# Fitting a helical minibinder to a HIT domain protein

A lone tryptophan sits on a strand in the binding site of this target, a HIT domain-containing protein from Bradyrhizobium. The site also includes a hydrophobic patch and several charged loops. In this document, all structures and binding effects are inferred by computation, not observed.

Target sequence: MIDCPFCKIVSGEIASAKVYEDEEHLAFLDIRPQSPGHTLIIPKKHQRWVWDVPNVGAYFEVVRTVARAMQKAFCEEIHSRIMGEEVPHAHIWLYPAPGRAKGDPRDFERNAKAIRDALEPQ

Starting binder, 68 residues: GPRYTEREFKRFEREKLRYLYELYADLSEARFTGEASEEELEERRRKIRSIERKLREFRRTYAEEVAQ

Backbone model:
């Protein structure tokens, strides 16, 4: 979608702090984080809603993988929301419980590295 | 001919897209926290639509200039 910012993040036209990527999925930090490590997980192919994603099981396995890394990196329960109202590209929020995880939510490079370092070897 | 080179156009386009992304993120944050009224949220939505329109016009103008 020509005006979709998430499609532009996938193409690299908009910069992002990436934490996970595979052939069909991308995870990157929210630029207005609710807590350190607040992450968006999106399909690379533009889909309007999470419920439209083909092979939605594979998508949720990625969500679980990133959530596990975030639990290790931030030592907090990980909250989730399914989003789609403002940016019409399927996305899932993952974020440590607000107000509990230590660190600066806007220290994007440090937070992204913490998540990447905590990912299980593939 | 076009008033911008292709490189300049792409740079300005990326800057406008980045600005839109920030506006969307601001709107999502405001809605999540619940601190903005529905009137304030709608005003932000109108701002976003205005910038989207300006971006489409910017692209169209450039495409027309390249075609000349």
């Amino acid at each position: 979608m020509i005006d979709c910012p998430f499609c532009k993040i996938v193409s690299g036209e908009i910069a992002s702090a990436k934490v996970y990527e595979d052939e069909e999925h991308l995870a990157f930090l929210d630029i207005r984080p609710q807590s350190p490590g607040h992450t968006l997980i999106i399909p690379k192919k533009h889909q309007r809603w999470v419920w439209d994603v083909p092979n939605v099981g594979a998508y949720f396995e990625v969500v679980r993988t990133v959530a596990r890394a975030m639990q290790k990196a931030f030592c907090e329960e990980i909250h989730s929301r399914i989003m789609g109202e403002e940016v019409p590209h399927a996305h899932i929020w993952l974020y440590p419980a607000p107000g509990r995880a230590k660190g600066d939510p806007r220290d994007f490079e440090r937070n992204a590295k913490a998540i990447r370092d905590a990912l299980e070897p593939q | 001919g076009p008033r911008y080179t292709e490189r300049e156009f792409k740079r300005f386009e990326r800057e406008k897209l980045r600005y839109l992304y920030e506006l969307y993120a601001d709107l999502s944050e405001a809605r999540f926290t619940g601190e903005a009224s529905e009137e304030e949220l709608e005003e932000r939505r109108r701002k976003i639509r205005s910038i989207e329109r300006k971006l489409r016009e910017f692209r169209r103008t450039y495409a027309e200039e390249v075609a000349q």

The binder lays its first helix across the site, while its second reaches the target's N-terminal region. Every edit is to the binder, and each mutant is built on and compared with the reference, the best design so far.

## The strand surface and neighbouring loops

Q: What would you expect from F32L, on the first helix?

A: Expect weaker binding. Binder F32 rests against target Q34, R81, W93 and Y95. Leucine keeps R81 and W93 and reaches target M83, but gives up Q34 and Y95, suggesting that a broad ring covers this surface better. Packing against target I14 is also lost.

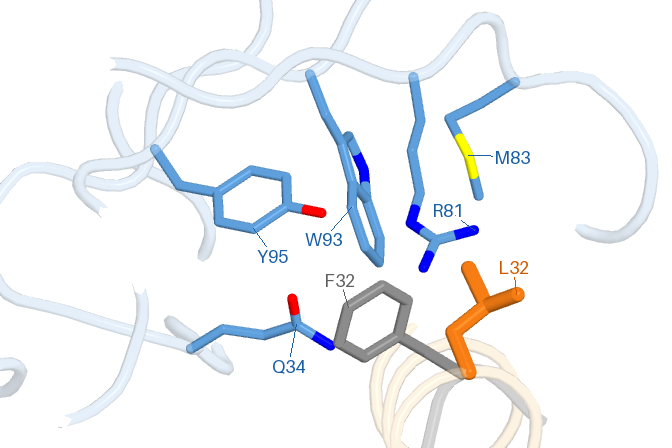
F32L is shown with the old side chain gray, the new one orange, and target Q34, R81, M83, W93 and Y95 blue. The close-ups each come from a single predicted structure, whose polar contacts are dashed; the text goes by what most predictions agree on, which may be fewer bonds.

Q: Is binding preserved, improved or reduced by R31K, one position earlier?

A: Improved, in the prediction, and this mutant becomes the reference. Lysine, like arginine, forms salt bridges with target E85 and E86 and leans on E86. Positive charge suits this acidic loop, but the contacts do not explain the preference for lysine.

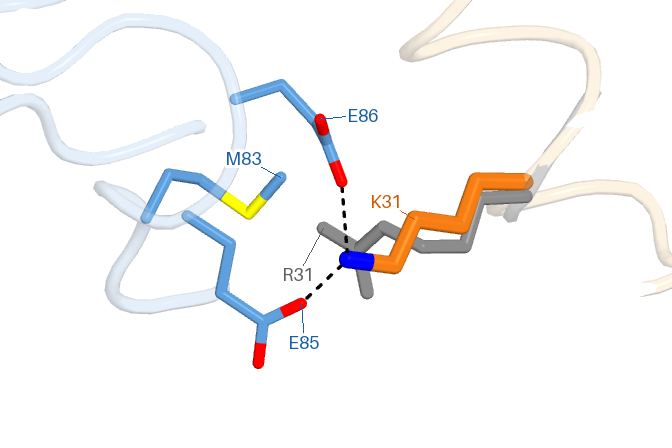
R31K is shown with target M83, E85 and E86.

Q: True or false: with E29Y, on the first helix, the binder binds less well than the reference.

A: False; predicted binding is about equal, and the reference stays. Tyrosine keeps the glutamate's contact with target R32 and extends to target Q34, apparently to little benefit.

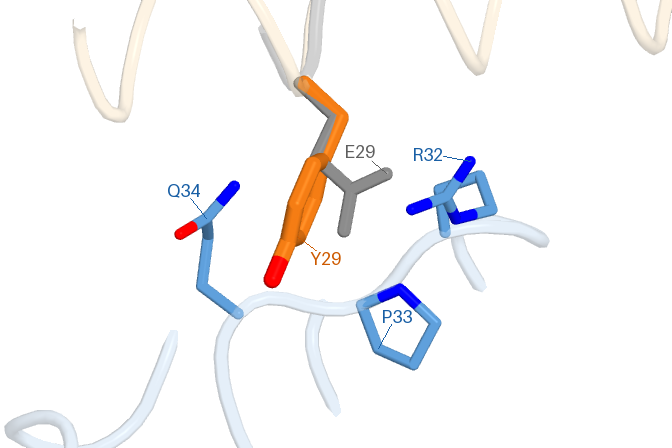
E29Y appears beside target R32, P33 and Q34.

Q: Does F32M leave binding better or worse?

A: Worse, by computation. Methionine meets the same target residues as phenylalanine: Q34, R81, W93 and Y95. The partners alone therefore do not explain the loss, though a rigid ring may fit them better than a flexible chain.

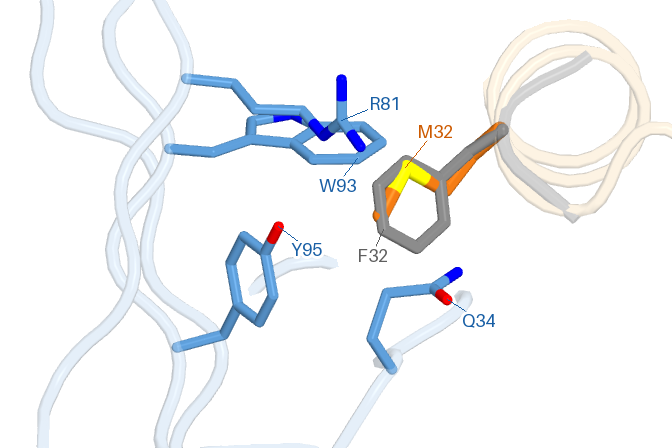
F32M is drawn among target Q34, R81, W93 and Y95.

Q: How does the first-helix mutant L17I/F32E bind compared with the reference?

A: It is predicted to bind far more weakly. Isoleucine retains the leucine's contacts with target K8 and I14. Glutamate pairs with target R81 and touches W93, but loses Q34 and Y95. The salt bridge may not repay the cost of partly burying a charge, although either edit could contribute.

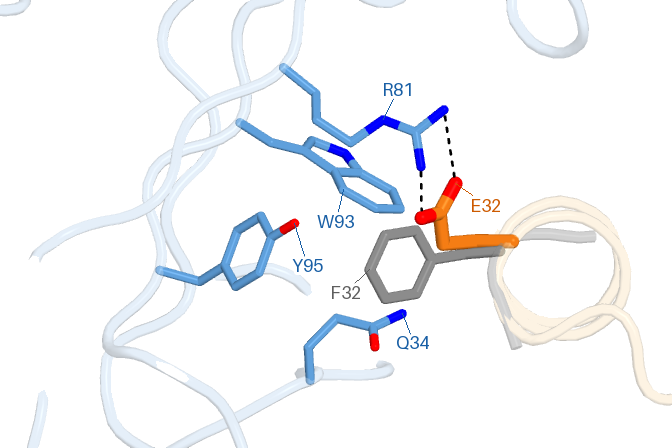
F32E is shown with target Q34, R81, W93 and Y95.

## Along the first helix

Q: What would you expect from E22L?

A: Expect much weaker binding. Binder E22 only grazes target I31 and R32. Leucine settles against I31, and a few contacts form nearby, but binder L17 and Y21 lose target I14, and binder R18 loses its hydrogen bond to the backbone of target A15. The local gain may shift the helix at its neighbours' expense.

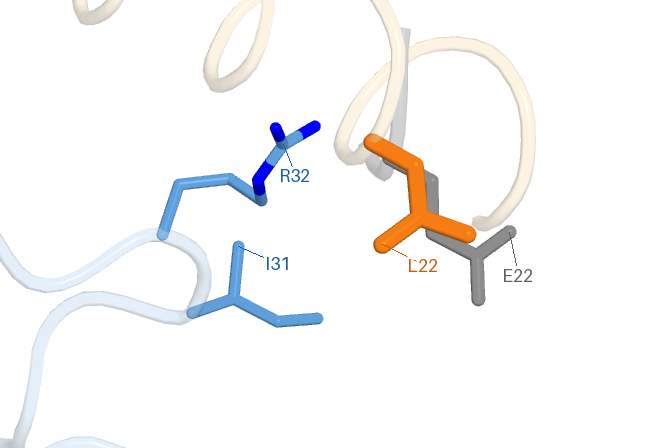
E22L appears beside target I31 and R32.

Q: Is binding preserved, improved or reduced following R14K/Y21W?

A: Reduced, as modelled. Lysine loses the arginine's hydrogen bond to the backbone of target E13. In the target's hydrophobic patch, tryptophan keeps I9, I14 and I31 but trades P5 for S16 and F28, while binder A25 leaves I31. The missing bond, the bulkier ring or both may be responsible.

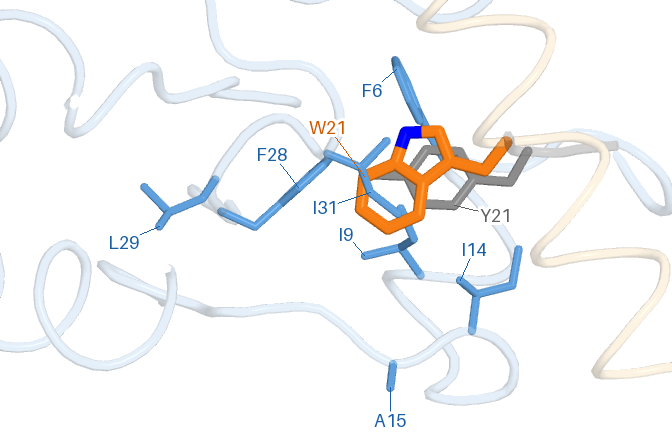
Y21W is drawn among target F6, I9, I14, A15, F28, L29 and I31.

Q: True or false: F32Y weakens binding.

A: False; computed binding is about the same, and F32 stays. Tyrosine still lies against target Q34, R81 and W93, and now meets Y95 through a hydrogen bond. Set beside leucine, methionine and glutamate, it suggests that the aromatic ring is what matters.

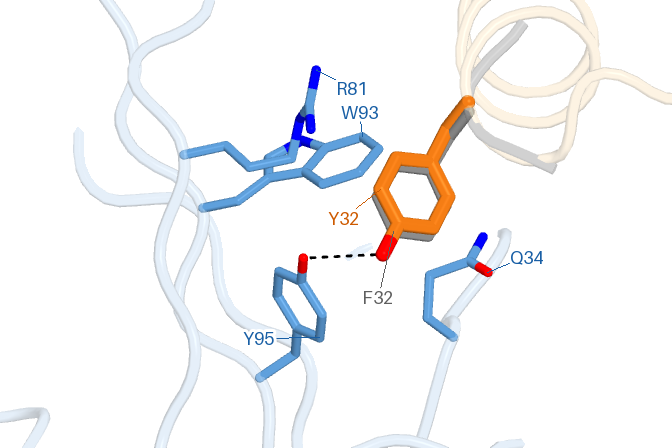
F32Y is shown with target Q34, R81, W93 and Y95.

Q: Does D26L/K31E leave binding better or worse?

A: Far worse in the prediction, which cannot place this mutant reliably on the target. In the reference, binder D26 pairs with target R32, and binder K31 with target E85 and E86. One edit removes a charge and the other reverses one, so lost attraction and added repulsion are plausible causes.

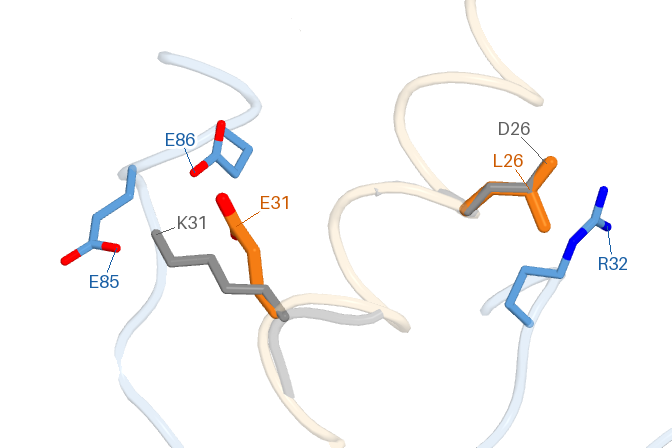
D26L/K31E is laid onto the earlier design's pose beside target R32, E85 and E86.

Q: How does R18W/R45Q, with one edit on each helix, compare with the reference?

A: It is expected to bind more weakly. Tryptophan exchanges the backbone hydrogen bond to target A15 for packing against target I14 and I31. Glutamine loses the second helix's salt bridge to target E86. The new packing, and a hydrogen bond gained between binder S28 and E86, seem insufficient compensation.

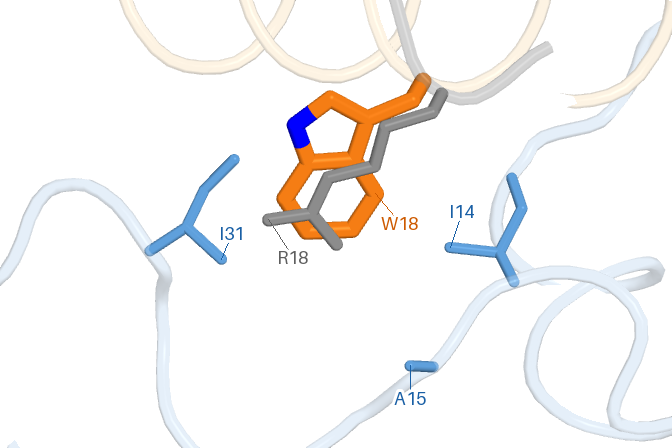
R18W appears beside target I14, A15 and I31.

Q: What would you expect from S28E?

A: Expect stronger binding; this mutant becomes the reference. Serine scarcely reaches target E86 and W93, whereas glutamate lies against E86 and hydrogen-bonds to target H91. An acid beside an acidic loop looks risky, but reaching the histidine probably outweighs any repulsion.

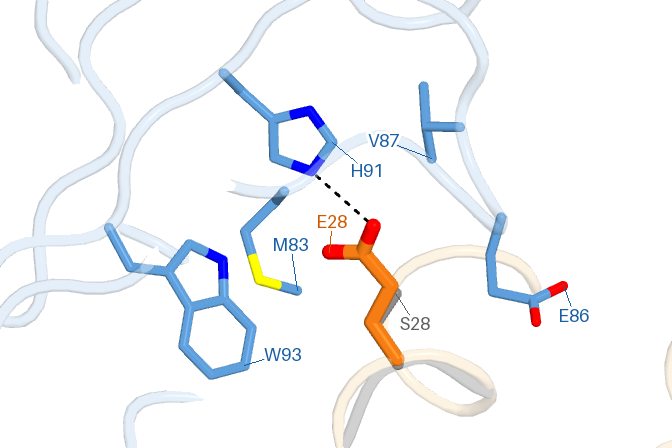
S28E is drawn among target M83, E86, V87, H91 and W93.

Q: Is binding preserved, improved or reduced by R18Q?

A: Preserved, according to the prediction, and the reference keeps R18. Glutamine only brushes target I14 and A15, giving up the hydrogen bond to the A15 backbone. That bond therefore seems dispensable by itself, and is unlikely to be the sole explanation for the earlier losses.

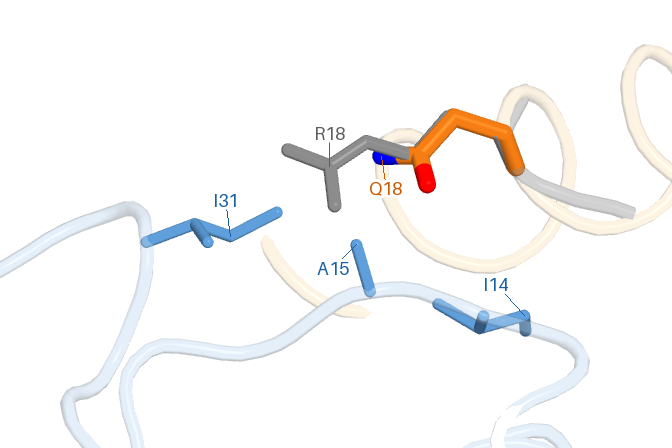
R18Q is shown with target I14, A15 and I31.

## Both helices and the rim of the site

Q: True or false: T33K/R44I, with one edit on each helix, binds less well than the reference.

A: False; it is predicted to bind better, and both edits are carried forward. Lysine, like threonine, only skims target Q34, and binder position 44 has no stable target contact before or after. Elsewhere, binder L17 gains packing against target D3, and binder E28 against target H91. The benefit may be indirect, and neither edit can be credited alone.

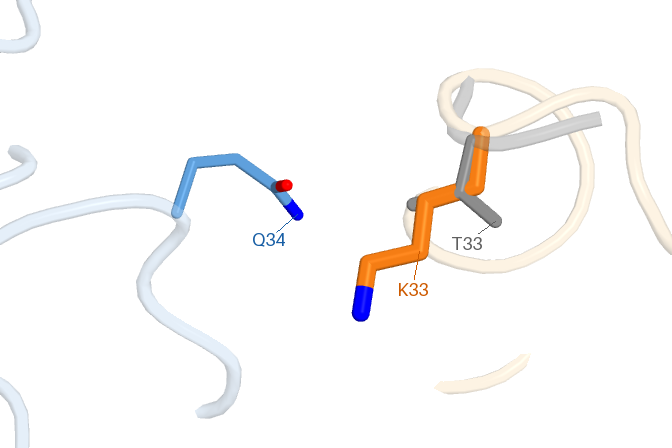
T33K appears beside target Q34.

Q: Does Y21F/E52I leave binding better or worse?

A: Far worse, as computed. Phenylalanine keeps the tyrosine's hydrophobic partners and adds target F6. On the second helix, position 52 shifts its faint contact from target M1 to D3. Binder L17 loses D3, but binder R14 and E28 gain packing, so the contacts do not account for so large a drop.

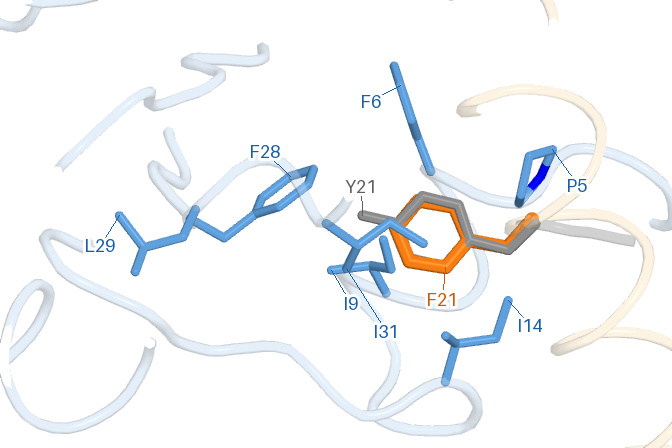
Y21F is drawn among target P5, F6, I9, I14, F28, L29 and I31.

Q: How does R18G/R59K bind compared with the reference?

A: Its predicted binding is much weaker. Glycine loses the bond to target A15, and binder L17 parts from target D3. On the second helix, lysine keeps the salt bridge to D3 and no longer sits near the like charge of target K8. Since glutamine is tolerated at position 18, glycine's tendency to destabilize helices is a plausible cause, though the edits are not separated.

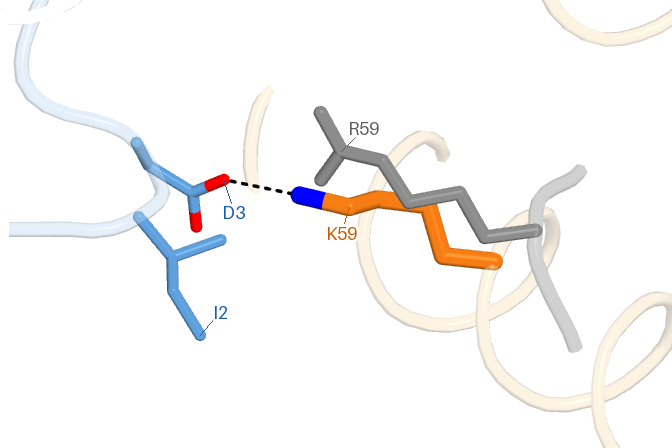
R59K is shown with target I2 and D3.

Q: What would you expect from L17Q/E28R?

A: Expect far weaker binding. Glutamine retains target K8 but loses D3 and I14. Arginine finds a salt bridge with target D30 and touches W93, but abandons E86 and the hydrogen bond to H91. Both edits remove existing contacts, and the new charge pair apparently cannot replace them.

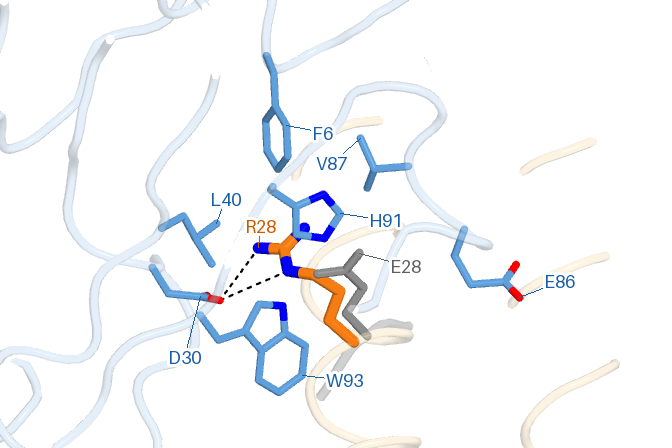
E28R is drawn among target F6, D30, L40, E86, V87, H91 and W93.

Q: Is binding preserved, improved or reduced following L20Y/L55P?

A: Greatly reduced, in the prediction. Both leucines lie just within reach of target D3. Tyrosine, on the first helix, packs against D3 and hydrogen-bonds to its backbone, while proline makes no lasting contact. Binder L17 and R59 lose D3, and binder R18 loses its bond to target A15. Proline lacks a backbone amide hydrogen and may distort the second helix, masking any benefit from tyrosine.

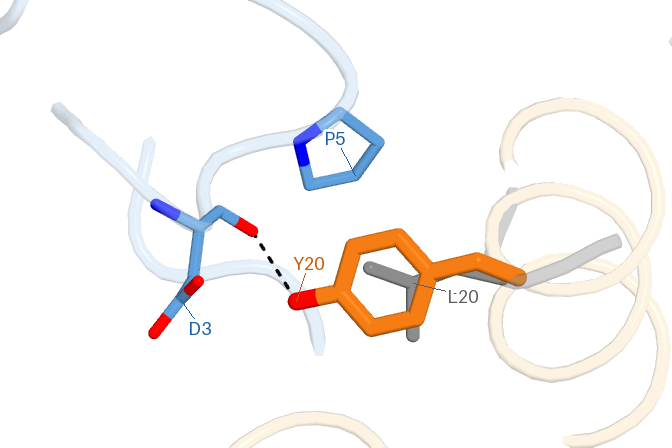
L20Y appears beside target D3 and P5.

Q: True or false: K33H, on the first helix, weakens binding.

A: False; modelled binding is about equal, and K33 stays. Histidine turns a glancing contact with target Q34 into a hydrogen bond, which may merely replace one with water.

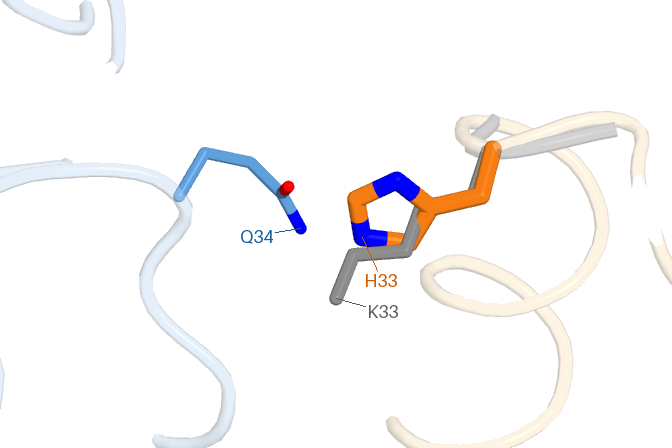
K33H is shown with target Q34.

## The whole interface

The best design carries S28E/R31K/T33K/R44I. It is predicted to bind far better than the starting binder, and its interface is modelled with confidence.

Final sequence: GPRYTEREFKRFEREKLRYLYELYADLEEAKFKGEASEEELEEIRRKIRSIERKLREFRRTYAEEVAQ

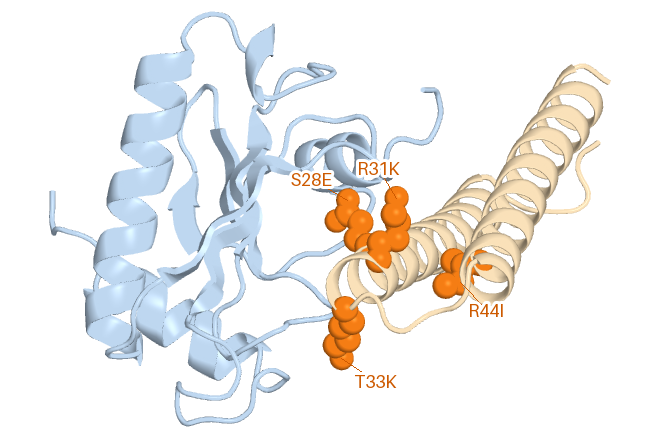
The final complex is shown with the target pale blue, the binder pale orange, and side chains that differ from the start as orange spheres.

The predictions favor a first helix that combines hydrophobic packing with well-placed charges. Binder position 32 prefers phenylalanine or tyrosine against target R81, W93 and Y95. Position 28 benefits from a glutamate that reaches target H91, and position 31 from a lysine facing target E85 and E86. Binder K33 and I44 are favored as a pair, for reasons that remain unclear.

The favored design also keeps binder L17, Y21, Y24 and A25 along the hydrophobic surface formed by target P5, I9, I14, I31 and V87. Binder D26, R45 and R59 form salt bridges with target R32, E86 and D3, respectively. None of these positions is edited alone, so their individual importance is less certain.

The predictions argue against a non-aromatic residue at binder position 32 and leucine at 22. From paired edits, they also suggest avoiding charge reversals at 28 and 31, and glycine or proline within the helices. Extra contacts with target Q34 bring little predicted gain, and a new contact anywhere is most promising when it leaves the existing packing intact.